# Designing an antibody Fv against a Brevibacillus YopX family protein

The target is a YopX family protein from Brevibacillus.

Target sequence: MLEIKFQLWDEIRKQMWTWEQLIALESNTGRKQFLYQAIVGPPKKRILRIYTGLKDRNGMEIYEGDIVPLVGLPITPEEIKAVVVYDTTKGRFLLSPVNCYLQNAGSGSWTGFDLQQAKFGKGVIGNIYENPDLLQVGGK

Starting Fv, with heavy chain (HC) and light chain (LC) each numbered sequentially: VH: EVQLVQSGAEVKKPGESLKISCKASGYDLTSLEIGWVRQMPGKGLEWMGIIMIEYGLARYSPSFQGQVTISADKSISTAYLQWSSLKASDTAMYYCARRMEKKRALAYWGQGTLVTVSS VL: DIQMTQSPSSLSASVGDRVTITCQASQDIRKDVNWYQQKPGKAPKLLIYDSTKLQTGVPSRFSGSGSGTDFTLTISSLQPEDIATYYCQQSWDTDQYTFGQGTKVEIK

Predicted structure:
């Protein structure tokens, strides 16, 4: 059974709310419907990040928008960075290398590797909201 | 300027293997994706699949999945289209084309490789 | 997958005529449609990308329009060098592009 969890990125405050913080907030009577409004309201100010159901090798839960390293690729021996995306045309999460992620923006699909590849690297290194600098295509 | 140069025409018999190539040259090949398009005699264009050269990440149209192999050699910026056992129905013109970065359109095309399969 | 239904399959027109070719997608693909020209014995050439944007070096008599499911390529004043087959193509699904069946344009 898919475990249903979210994180929320507050674009105005530049603040990430963990699932635990969101649950604690919803238990407070002064914060009723916070998650509801994040779900049905305008997405550009509050962005929900869906839990993929997969943990990395360090036990860190992997969410949509996370940045993970990929290793052991057939013709790419060096470690690369990839973004966790949900592809509606495939009905699943993918690990899109940063250059593919940037190239596919605005389309109906993503180019990427199977989510399970996230288990072979050192785990989550950041996300596109808190760590936009990680979206720089590697130096050389 | 970007160029795609394909290998020459091929005449083959059914059951033979074949590997044709598409070499990219020019500037900024770091995000190179090469697609393959079939055009049977007198027919329209058919999408076969595409490969991200840097990572060897190939994706296929359902009609061609398991029928061909798309591969790459990133050291020479070359994509390949390969058959393990040709059929007469594989007789066609095969184009490679490069996806334009951020536009997803196929802005650059190879000259085509004619493959003829007859007994 | 996304079907692209192109119409007409062929047409004949006089030099100077306005020519319209249509393409219908089986689902909403926003503006992710591209148009190609293929002259006999030659590789296809990109004319229009993202439904409306003219590729570098393409004459301004070519234009594209549409969003969602219905798309149009227009040649405002047909010229002899425009004899070709024209294809629409969706790029919404980047792993599985689809082409329309083509429209052959001839001069009468």
């Amino acid at each position: 059974m898919l475990e249903i969890k979210f994180q929320l990125w507050d674009e105005i405050r530049k603040q990430m709310w963990t699932w635990e913080q969101l649950i604690a907030l919803e238990s407070n009577t002064g914060r009723k419907q916070f998650l509801y409004q994040a779900i049905v309201g305008p997405p550009k100010k509050r962005i929900l990040r869906i839990y993929t159901g997969l943990k990395d090798r360090n036990g860190m839960e992997i969410y949509e928008g996370d940045i993970v390293p990929l290793v052991g690729l057939p013709i790419t021996p060096e470690e690369i960075k990839a973004v966790v995306v949900y592809d509606t045309t495939k009905g699943r999460f993918l690990l899109s290398p940063v250059n593919c992620y940037l190239q596919n923006a605005g389309s109906g699909s993503w180019t990427g590797f199977d989510l399970q590849q996230a288990k072979f690297g050192k785990g989550v290194i950041g996300n596109i909201y808190e760590n936009p600098d990680l979206l720089q295509v590697g130096g050389k | 300027e970007v160029q795609l140069v394909q290998s020459g025409a091929e005449v083959k018999k059914p059951g033979e293997s074949l590997k044709i190539s598409c070499k990219a040259s020019g500037y900024d090949l770091t995000s190179l994706e090469i697609g393959w398009v079939r055009q049977m005699p007198g027919k329209g264009l058919e999408w076969m699949g595409i490969i991200m050269i840097e990572y060897g990440l190939a994706r296929y149209s359902p009609s061609f999945q398991g029928q061909v192999t798309i591969s790459a050699d990133k050291s020479i910026s070359t994509a390949y289209l390969q058959w393990s056992s040709l059929k007469a129905s594989d007789t066609a013109m095969y184009y490679c084309a490069r996806r334009m970065e951020k536009k997803r359109a196929l802005a650059y095309w190879g000259q085509g490789t004619l493959v003829t399969v007859s007994s | 997958d996304i079907q692209m239904t192109q119409s007409p399959s062929s047409l004949s027109a006089s030099v100077g005529d306005r020519v319209t070719i249509t393409c219908q997608a089986s689902q909403d693909i926003r503006k992710d449609v591209n148009w190609y020209q293929q002259k006999p014995g030659k590789a296809p050439k990109l004319l229009i990308y993202d439904s409306t944007k003219l590729q570098t070096g393409v004459p301004s008599r070519f234009s594209g329009s549409g969003s969602g499911t219905d798309f149009t390529l227009t040649i405002s004043s047909l010229q002899p060098e425009d004899i070709a087959t024209y294809y629409c193509q969706q790029s919404w699904d980047t792993d599985q592009y689809t082409f329309g069946q083509g429209t052959k344009v001839e001069i009468k």

All structures and mutation effects here come from comparing computed models, and none is measured.

## 1. HC L29S, HC S31N and LC D32H

It seems that HC L29S, HC S31N and LC D32H, when placed in the starting design, are favorable to predicted binding. In CDR-H1, S31 only brushes target N99 and Q103, whereas the longer amide of N31 hydrogen-bonds to Q103. LC H32 reaches the edge of target S107, where D32 had no stable contact, and HC position 29 stays off the target. HC R99 and E101 also gain hydrogen bonds to target T111 and N104, respectively. The added polar contacts may explain the gain, but no single mutation can be credited. This variant becomes the template, the best design so far.

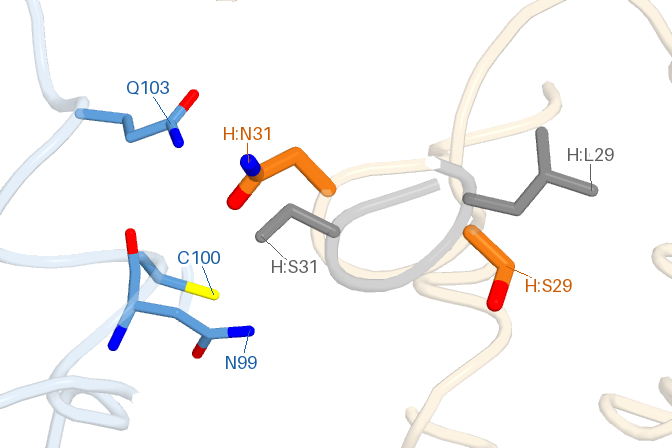
HC S31N and L29S near target N99, C100 and Q103, with old side chains in gray, new ones in orange and target residues in blue. Each close-up shows one of several predicted models, with close polar atoms joined by dashes; the text follows the consensus of the predictions, so the two can differ.

## 2. HC Y55V and HC L57I

With HC Y55V and L57I, predicted binding weakens sharply, and the model cannot place the Fv reliably. In the template, these CDR-H2 residues cover a largely nonpolar patch. Y55 lies against target T76, I80, P97, N99 and F113 and hydrogen-bonds to N99, while L57 rests on target G112 and F113. Valine has neither the reach nor the hydroxyl of tyrosine, and isoleucine branches closer to the backbone than leucine. Either change could spoil the fit, and both are dropped.

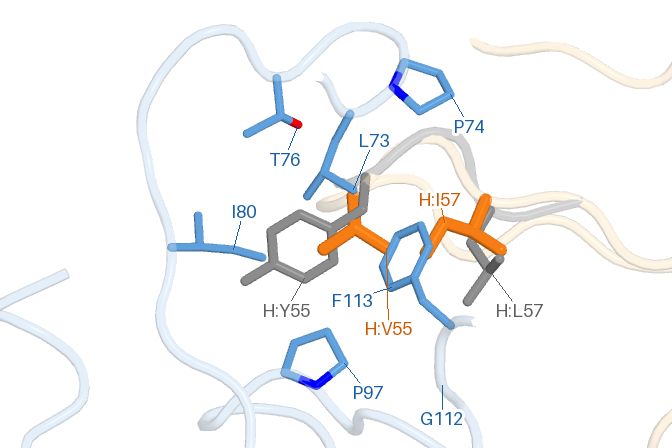
HC Y55V and L57I, overlaid on the template's pose, near target T76, I80, P97, G112 and F113.

## 3. HC M52H

HC M52H likely favors complex formation in the model. M52, in CDR-H2, packs against target C100 and T111, and H52 only grazes them. Nearby, HC E54 loses its hydrogen bond to target N99 and comes close to the like-charged target E78. These contacts do not explain the improvement. H52 is carried into the template.

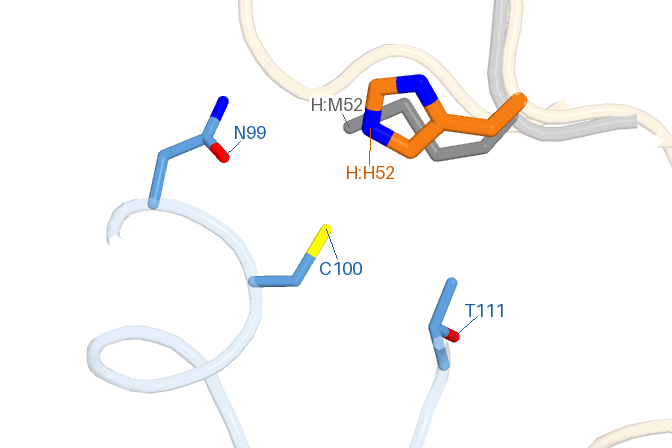
HC M52H beside target N99, C100 and T111.

## 4. HC R104N

It seems that HC R104N, when placed in the template, is inconsequential for predicted binding. This CDR-H3 arginine leans on target A105, and the shorter asparagine makes only glancing contact with A105 and S107. HC E33 also loses its hydrogen bond to target T111. The long, charged side chain appears to contribute little here. The template keeps R104.

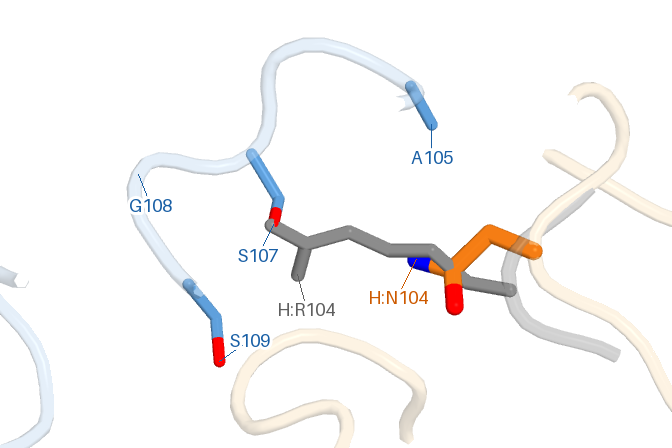
HC R104N near target A105, S107, G108 and S109.

## 5. HC N31Y and HC R104H

With HC N31Y and R104H, modelled binding weakens. Y31 keeps the packing of N31 on target Q103 and extends it to C100. H104 trades contact with target A105 for packing on N104 and a hydrogen bond to the Q103 backbone.

Although further contacts form elsewhere, HC E33 and R99 lose their hydrogen bonds to target T111, and HC E54 loses its backbone bond to target T76. The two rings may gain local contact at the expense of the wider polar network. Neither is kept.

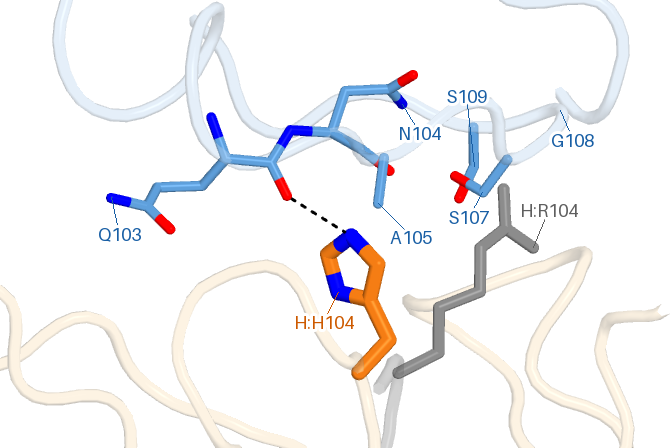
HC R104H near target Q103, N104, A105 and S107.

## 6. HC L57I

HC L57I likely disfavors complex formation, and by a large predicted margin. I57 packs on target G112 and F113 just as L57 does. HC H52 and Y55 gain packing on target C100, and LC W92 on target G108, while LC D95 stops packing on target K90.

Little in these contacts accounts for so large a drop. One possibility is that the β-branched isoleucine sits poorly in the loop or against the target's glycine. This mutation may also account for much of the loss in variant 2. L57 stays.

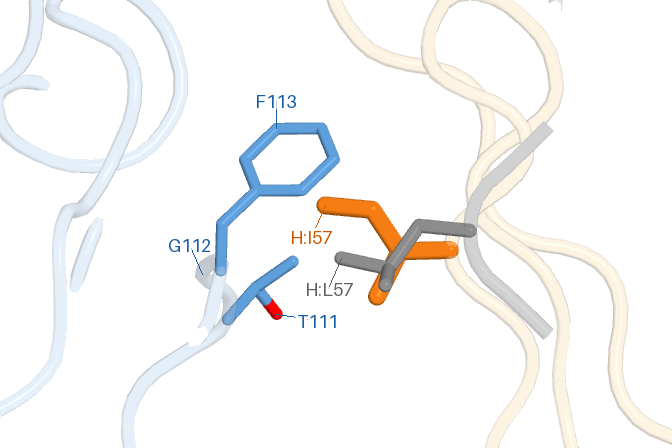
HC L57I beside target T111, G112 and F113.

## 7. HC E33H, LC R30L and LC H32L

It seems that HC E33H with LC R30L and H32L is unfavorable to predicted binding. HC H33 preserves the hydrogen bond of E33 to target T111 and adds packing. In CDR-L1, R30 brushes target S107 and H32 both packs and hydrogen-bonds there, but neither leucine holds a contact. The hydrogen bonds from HC Y55 to target N99 and from HC R99 to target T111 also disappear.

Leucine side chains cannot hydrogen-bond to this serine- and glycine-rich loop, a plausible cause, though the mutations are not tested separately. The template is unchanged.

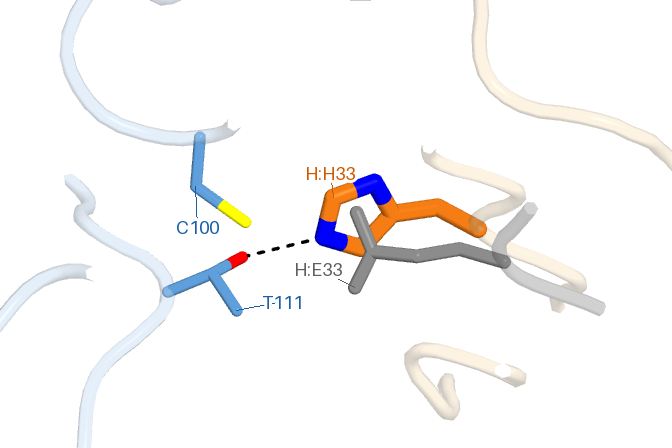
HC E33H beside target C100 and T111.

## 8. HC T30I, HC N31Y and HC K102P

With HC T30I, N31Y and K102P, binding is predicted to weaken. Position 30 still just reaches target N99, and position 31 still packs on target Q103. In CDR-H3, proline replaces the packing of K102 on Q103 with faint contact to target Q103 and A105. Farther away, HC Y55 slips off target T76, and framework HC K74 loses its hydrogen bond to the target I75 backbone.

Proline may restrict the loop, but N31Y also appears in the weaker variant 5, so the cause remains open. None is retained.

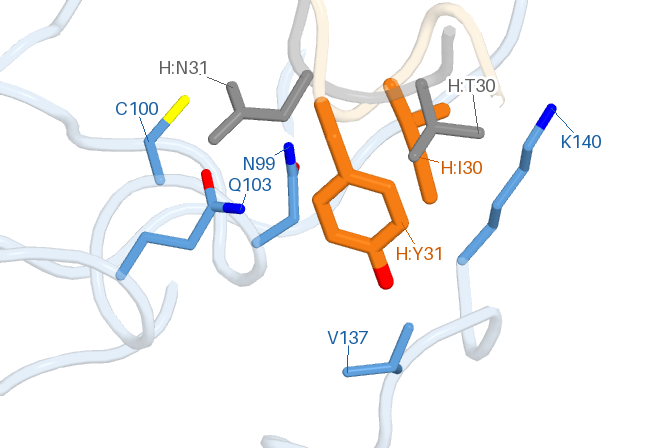
HC N31Y and T30I near target N99, C100, Q103 and K140.

## 9. HC Y55S and LC D93E

HC Y55S together with LC D93E likely disfavors complex formation, with a steep predicted loss. S55 retains contact with target F113 but gives up T76, I80, P97 and the hydrogen bond to N99. In CDR-L3, D93 packs on target T89 and K90 and forms a salt bridge with K90, whereas E93 merely skims target S109, despite having the same charge.

HC E54 and K74 also lose their bonds to target T76 and I75. Uncovering the nonpolar patch and breaking the salt bridge could both be costly. The variant is set aside.

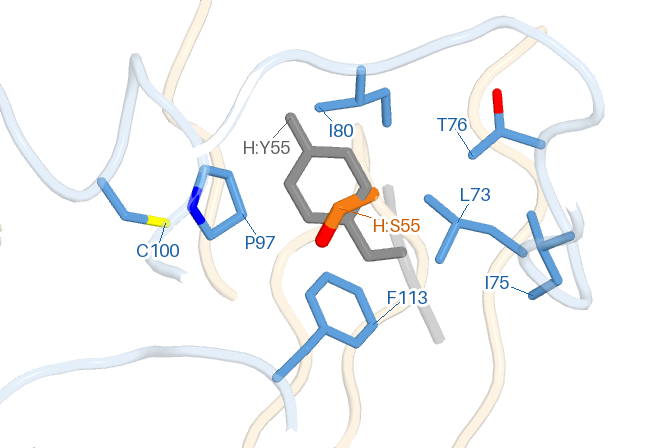
HC Y55S among target T76, I80, P97 and F113.

## 10. HC E33L, HC Y55W and LC T94V

It seems that HC E33L, HC Y55W and LC T94V are together strongly unfavorable to predicted binding. W55 covers target I80, P97, F113 and now C100, but loses T76 and the bond to N99. L33 cannot hydrogen-bond to target T111. LC V94 keeps its backbone bond to target S109 but loses the packing and side-chain bond of threonine. HC R59 also gives up its bond to T111 and approaches the like-charged target R92.

Each mutation removes a hydrogen-bonding oxygen, and the larger ring apparently does not compensate. The template stands.

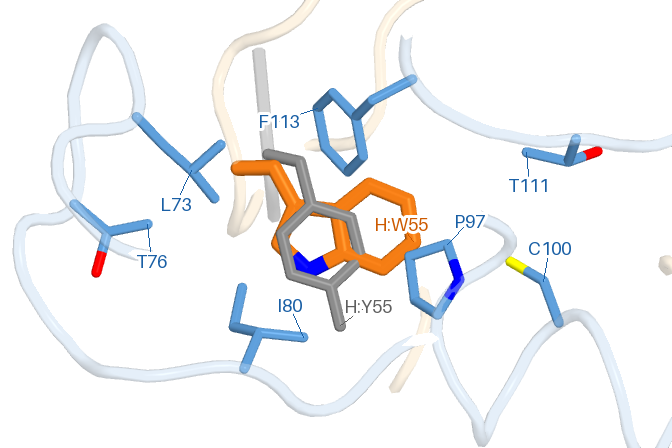
HC Y55W among target T76, I80, P97, C100 and F113.

## 11. HC H52K, HC Y55T and LC D93S

With HC H52K, HC Y55T and LC D93S, predicted binding falls steeply, and no dependable complex emerges. Threonine is probably too short to span the patch under Y55, and serine cannot reproduce the salt bridge from LC D93 to target K90. Lysine adds a charge where H52 lightly touches target C100 and T111. Their separate effects are unknown, and all are discarded.

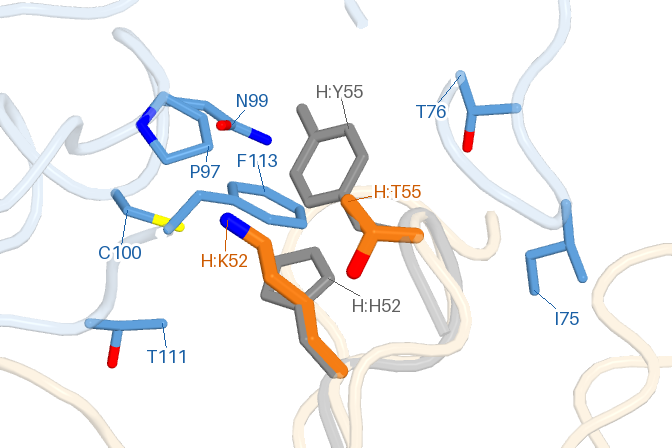
HC Y55T and H52K, overlaid on the template's pose, near target P97, N99, C100, T111 and F113.

## 12. HC L57F, HC K102R and LC D95N

The combination of HC L57F, HC K102R and LC D95N likely disfavors complex formation heavily, and its modelled position on the target is uncertain. Phenylalanine may be too bulky where L57 meets target G112 and F113. Asparagine removes the charge that pairs LC D95 with target K90. Arginine is a milder change for K102, which packs on target Q103, but it cannot be judged separately. The template keeps its residues.

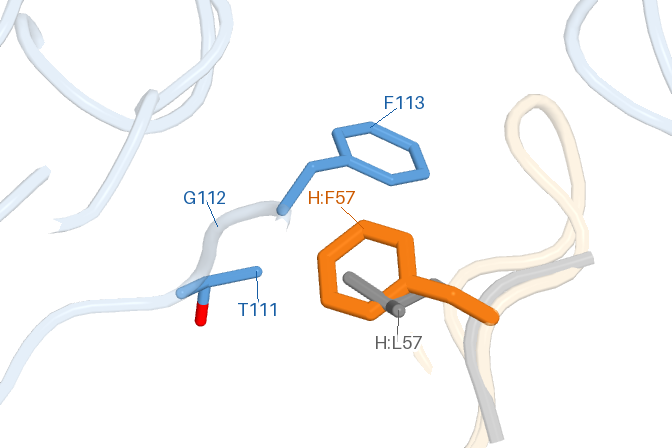
HC L57F beside target T111, G112 and F113.

## 13. HC L57K

It seems that HC L57K alone is highly unfavorable to predicted binding, leaving no trustworthy pose. It puts a flexible, charged side chain where leucine covers target G112 and F113, neither of which offers a countercharge. Together with the isoleucine and phenylalanine variants, this suggests that the position depends on both nonpolar character and shape. L57 remains.

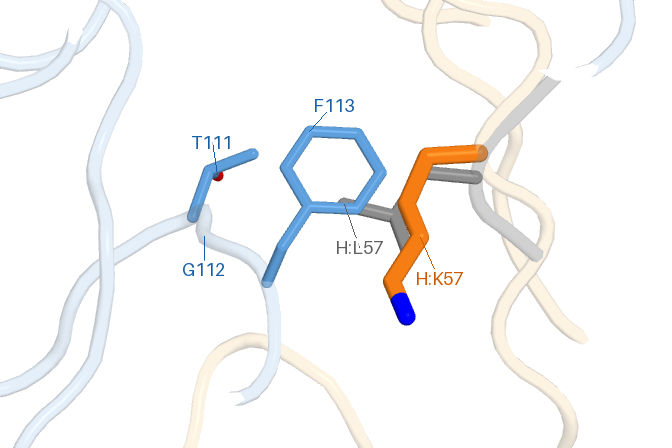
HC L57K beside target T111, G112 and F113.

## 14. HC R104S and LC W92Y

With HC R104S and LC W92Y, predicted binding improves. S104 keeps only slight contact with target A105, where arginine packed. In CDR-L3, Y92 preserves the packing of W92 on target T89 and adds a backbone hydrogen bond to target S107. LC R30 now packs on S107 and hydrogen-bonds to the backbone of target G106 and S107, although LC D95 loses its packing on target K90.

The smaller side chains may let the light chain settle closer to this loop, but neither mutation is tested alone. Both enter the template.

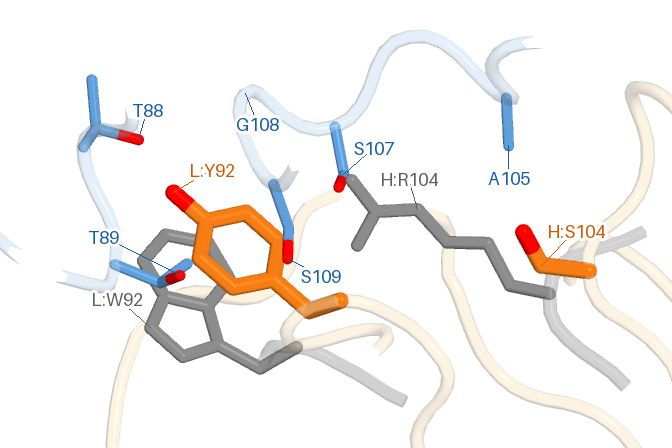
LC W92Y and HC R104S near target T89, A105, S107 and G108.

## 15. HC E101F

HC E101F likely leaves complex formation about the same in the model. E101, in CDR-H3, packs on target Q103, and phenylalanine extends this to C100 and T111. HC N31 gains packing and a hydrogen bond at target N99, while HC E33 loses its bond to T111. The gains and the loss may offset each other. The template keeps E101.

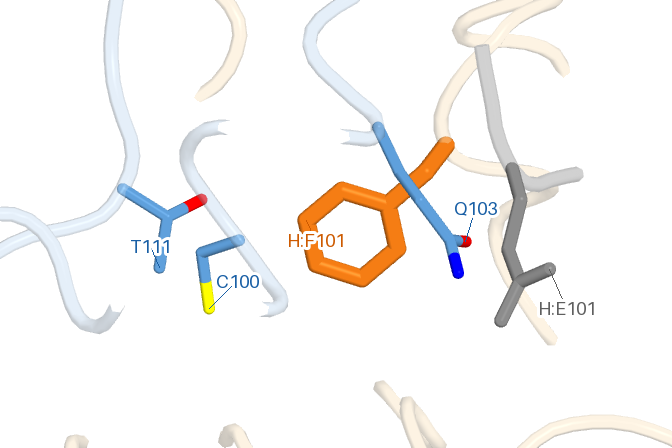
HC E101F beside target C100, Q103 and T111.

## 16. HC D28T

It seems that HC D28T, when placed in the template, makes little difference to predicted binding. Neither residue at this CDR-H1 position has a lasting contact with the target, which probably explains why the charge is dispensable. HC K74 loses its packing on target I75 without evident cost. The mutation is not kept.

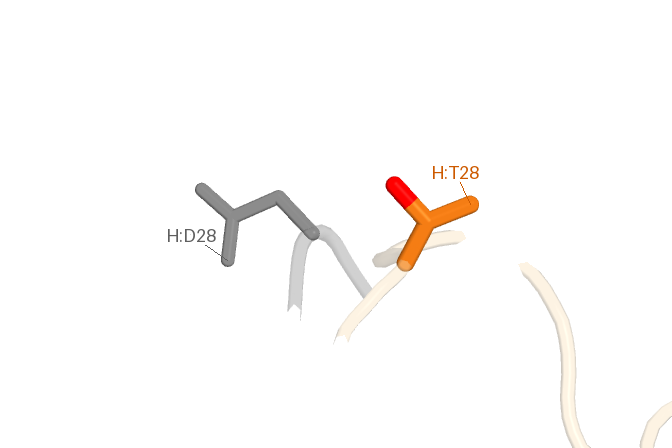
The site of HC D28T, with no target residue close enough to be drawn.

## The final design and what the target wants

The best design is variant 14, which carries HC L29S, S31N, M52H and R104S, and LC D32H and W92Y. It is predicted to bind far better than the starting Fv, with moderate confidence in the modelled interface.

Final sequence: VH: EVQLVQSGAEVKKPGESLKISCKASGYDSTNLEIGWVRQMPGKGLEWMGIIHIEYGLARYSPSFQGQVTISADKSISTAYLQWSSLKASDTAMYYCARRMEKKSALAYWGQGTLVTVSS VL: DIQMTQSPSSLSASVGDRVTITCQASQDIRKHVNWYQQKPGKAPKLLIYDSTKLQTGVPSRFSGSGSGTDFTLTISSLQPEDIATYYCQQSYDTDQYTFGQGTKVEIK

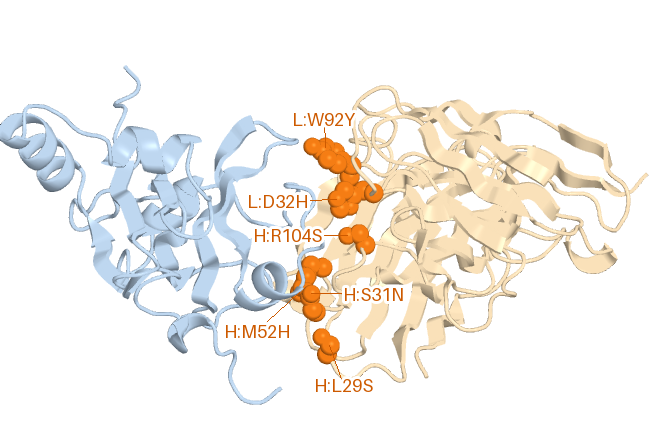
The final complex, with the target in pale blue, the binder in pale orange and side chains that differ from the start as orange spheres.

The predictions favor a closely fitted CDR-H2 over the target's nonpolar patch. Leucine suits HC 57, against target G112 and F113, where even isoleucine is costly. Tyrosine suits HC 55, spanning target T76, I80, P97 and F113 and hydrogen-bonding to N99. Every variant replacing it fares far worse, though each carries other mutations. At HC 52, histidine is preferred to methionine for reasons the contacts do not reveal.

Around this patch, the models favor polar partners. HC E33, R59 and R99 hydrogen-bond to target T111, although the E33 bond can be lost at little cost. HC E101 and K102 pack on target Q103. LC R30, H32, Y92 and T94 engage the target loop from G106 to S109, largely through hydrogen bonds. Aspartates at LC 93 and 95 are worth keeping beside target T89 and K90, with D95 supplying the final design's salt bridge.

The predictions argue against replacing HC Y55 or L57 and, less directly, against nonpolar residues facing target S107 and S109, tyrosine at HC 31, and removing the acids near target K90. HC 28 and 101 appear more tolerant, and HC 104 accepts a small polar residue.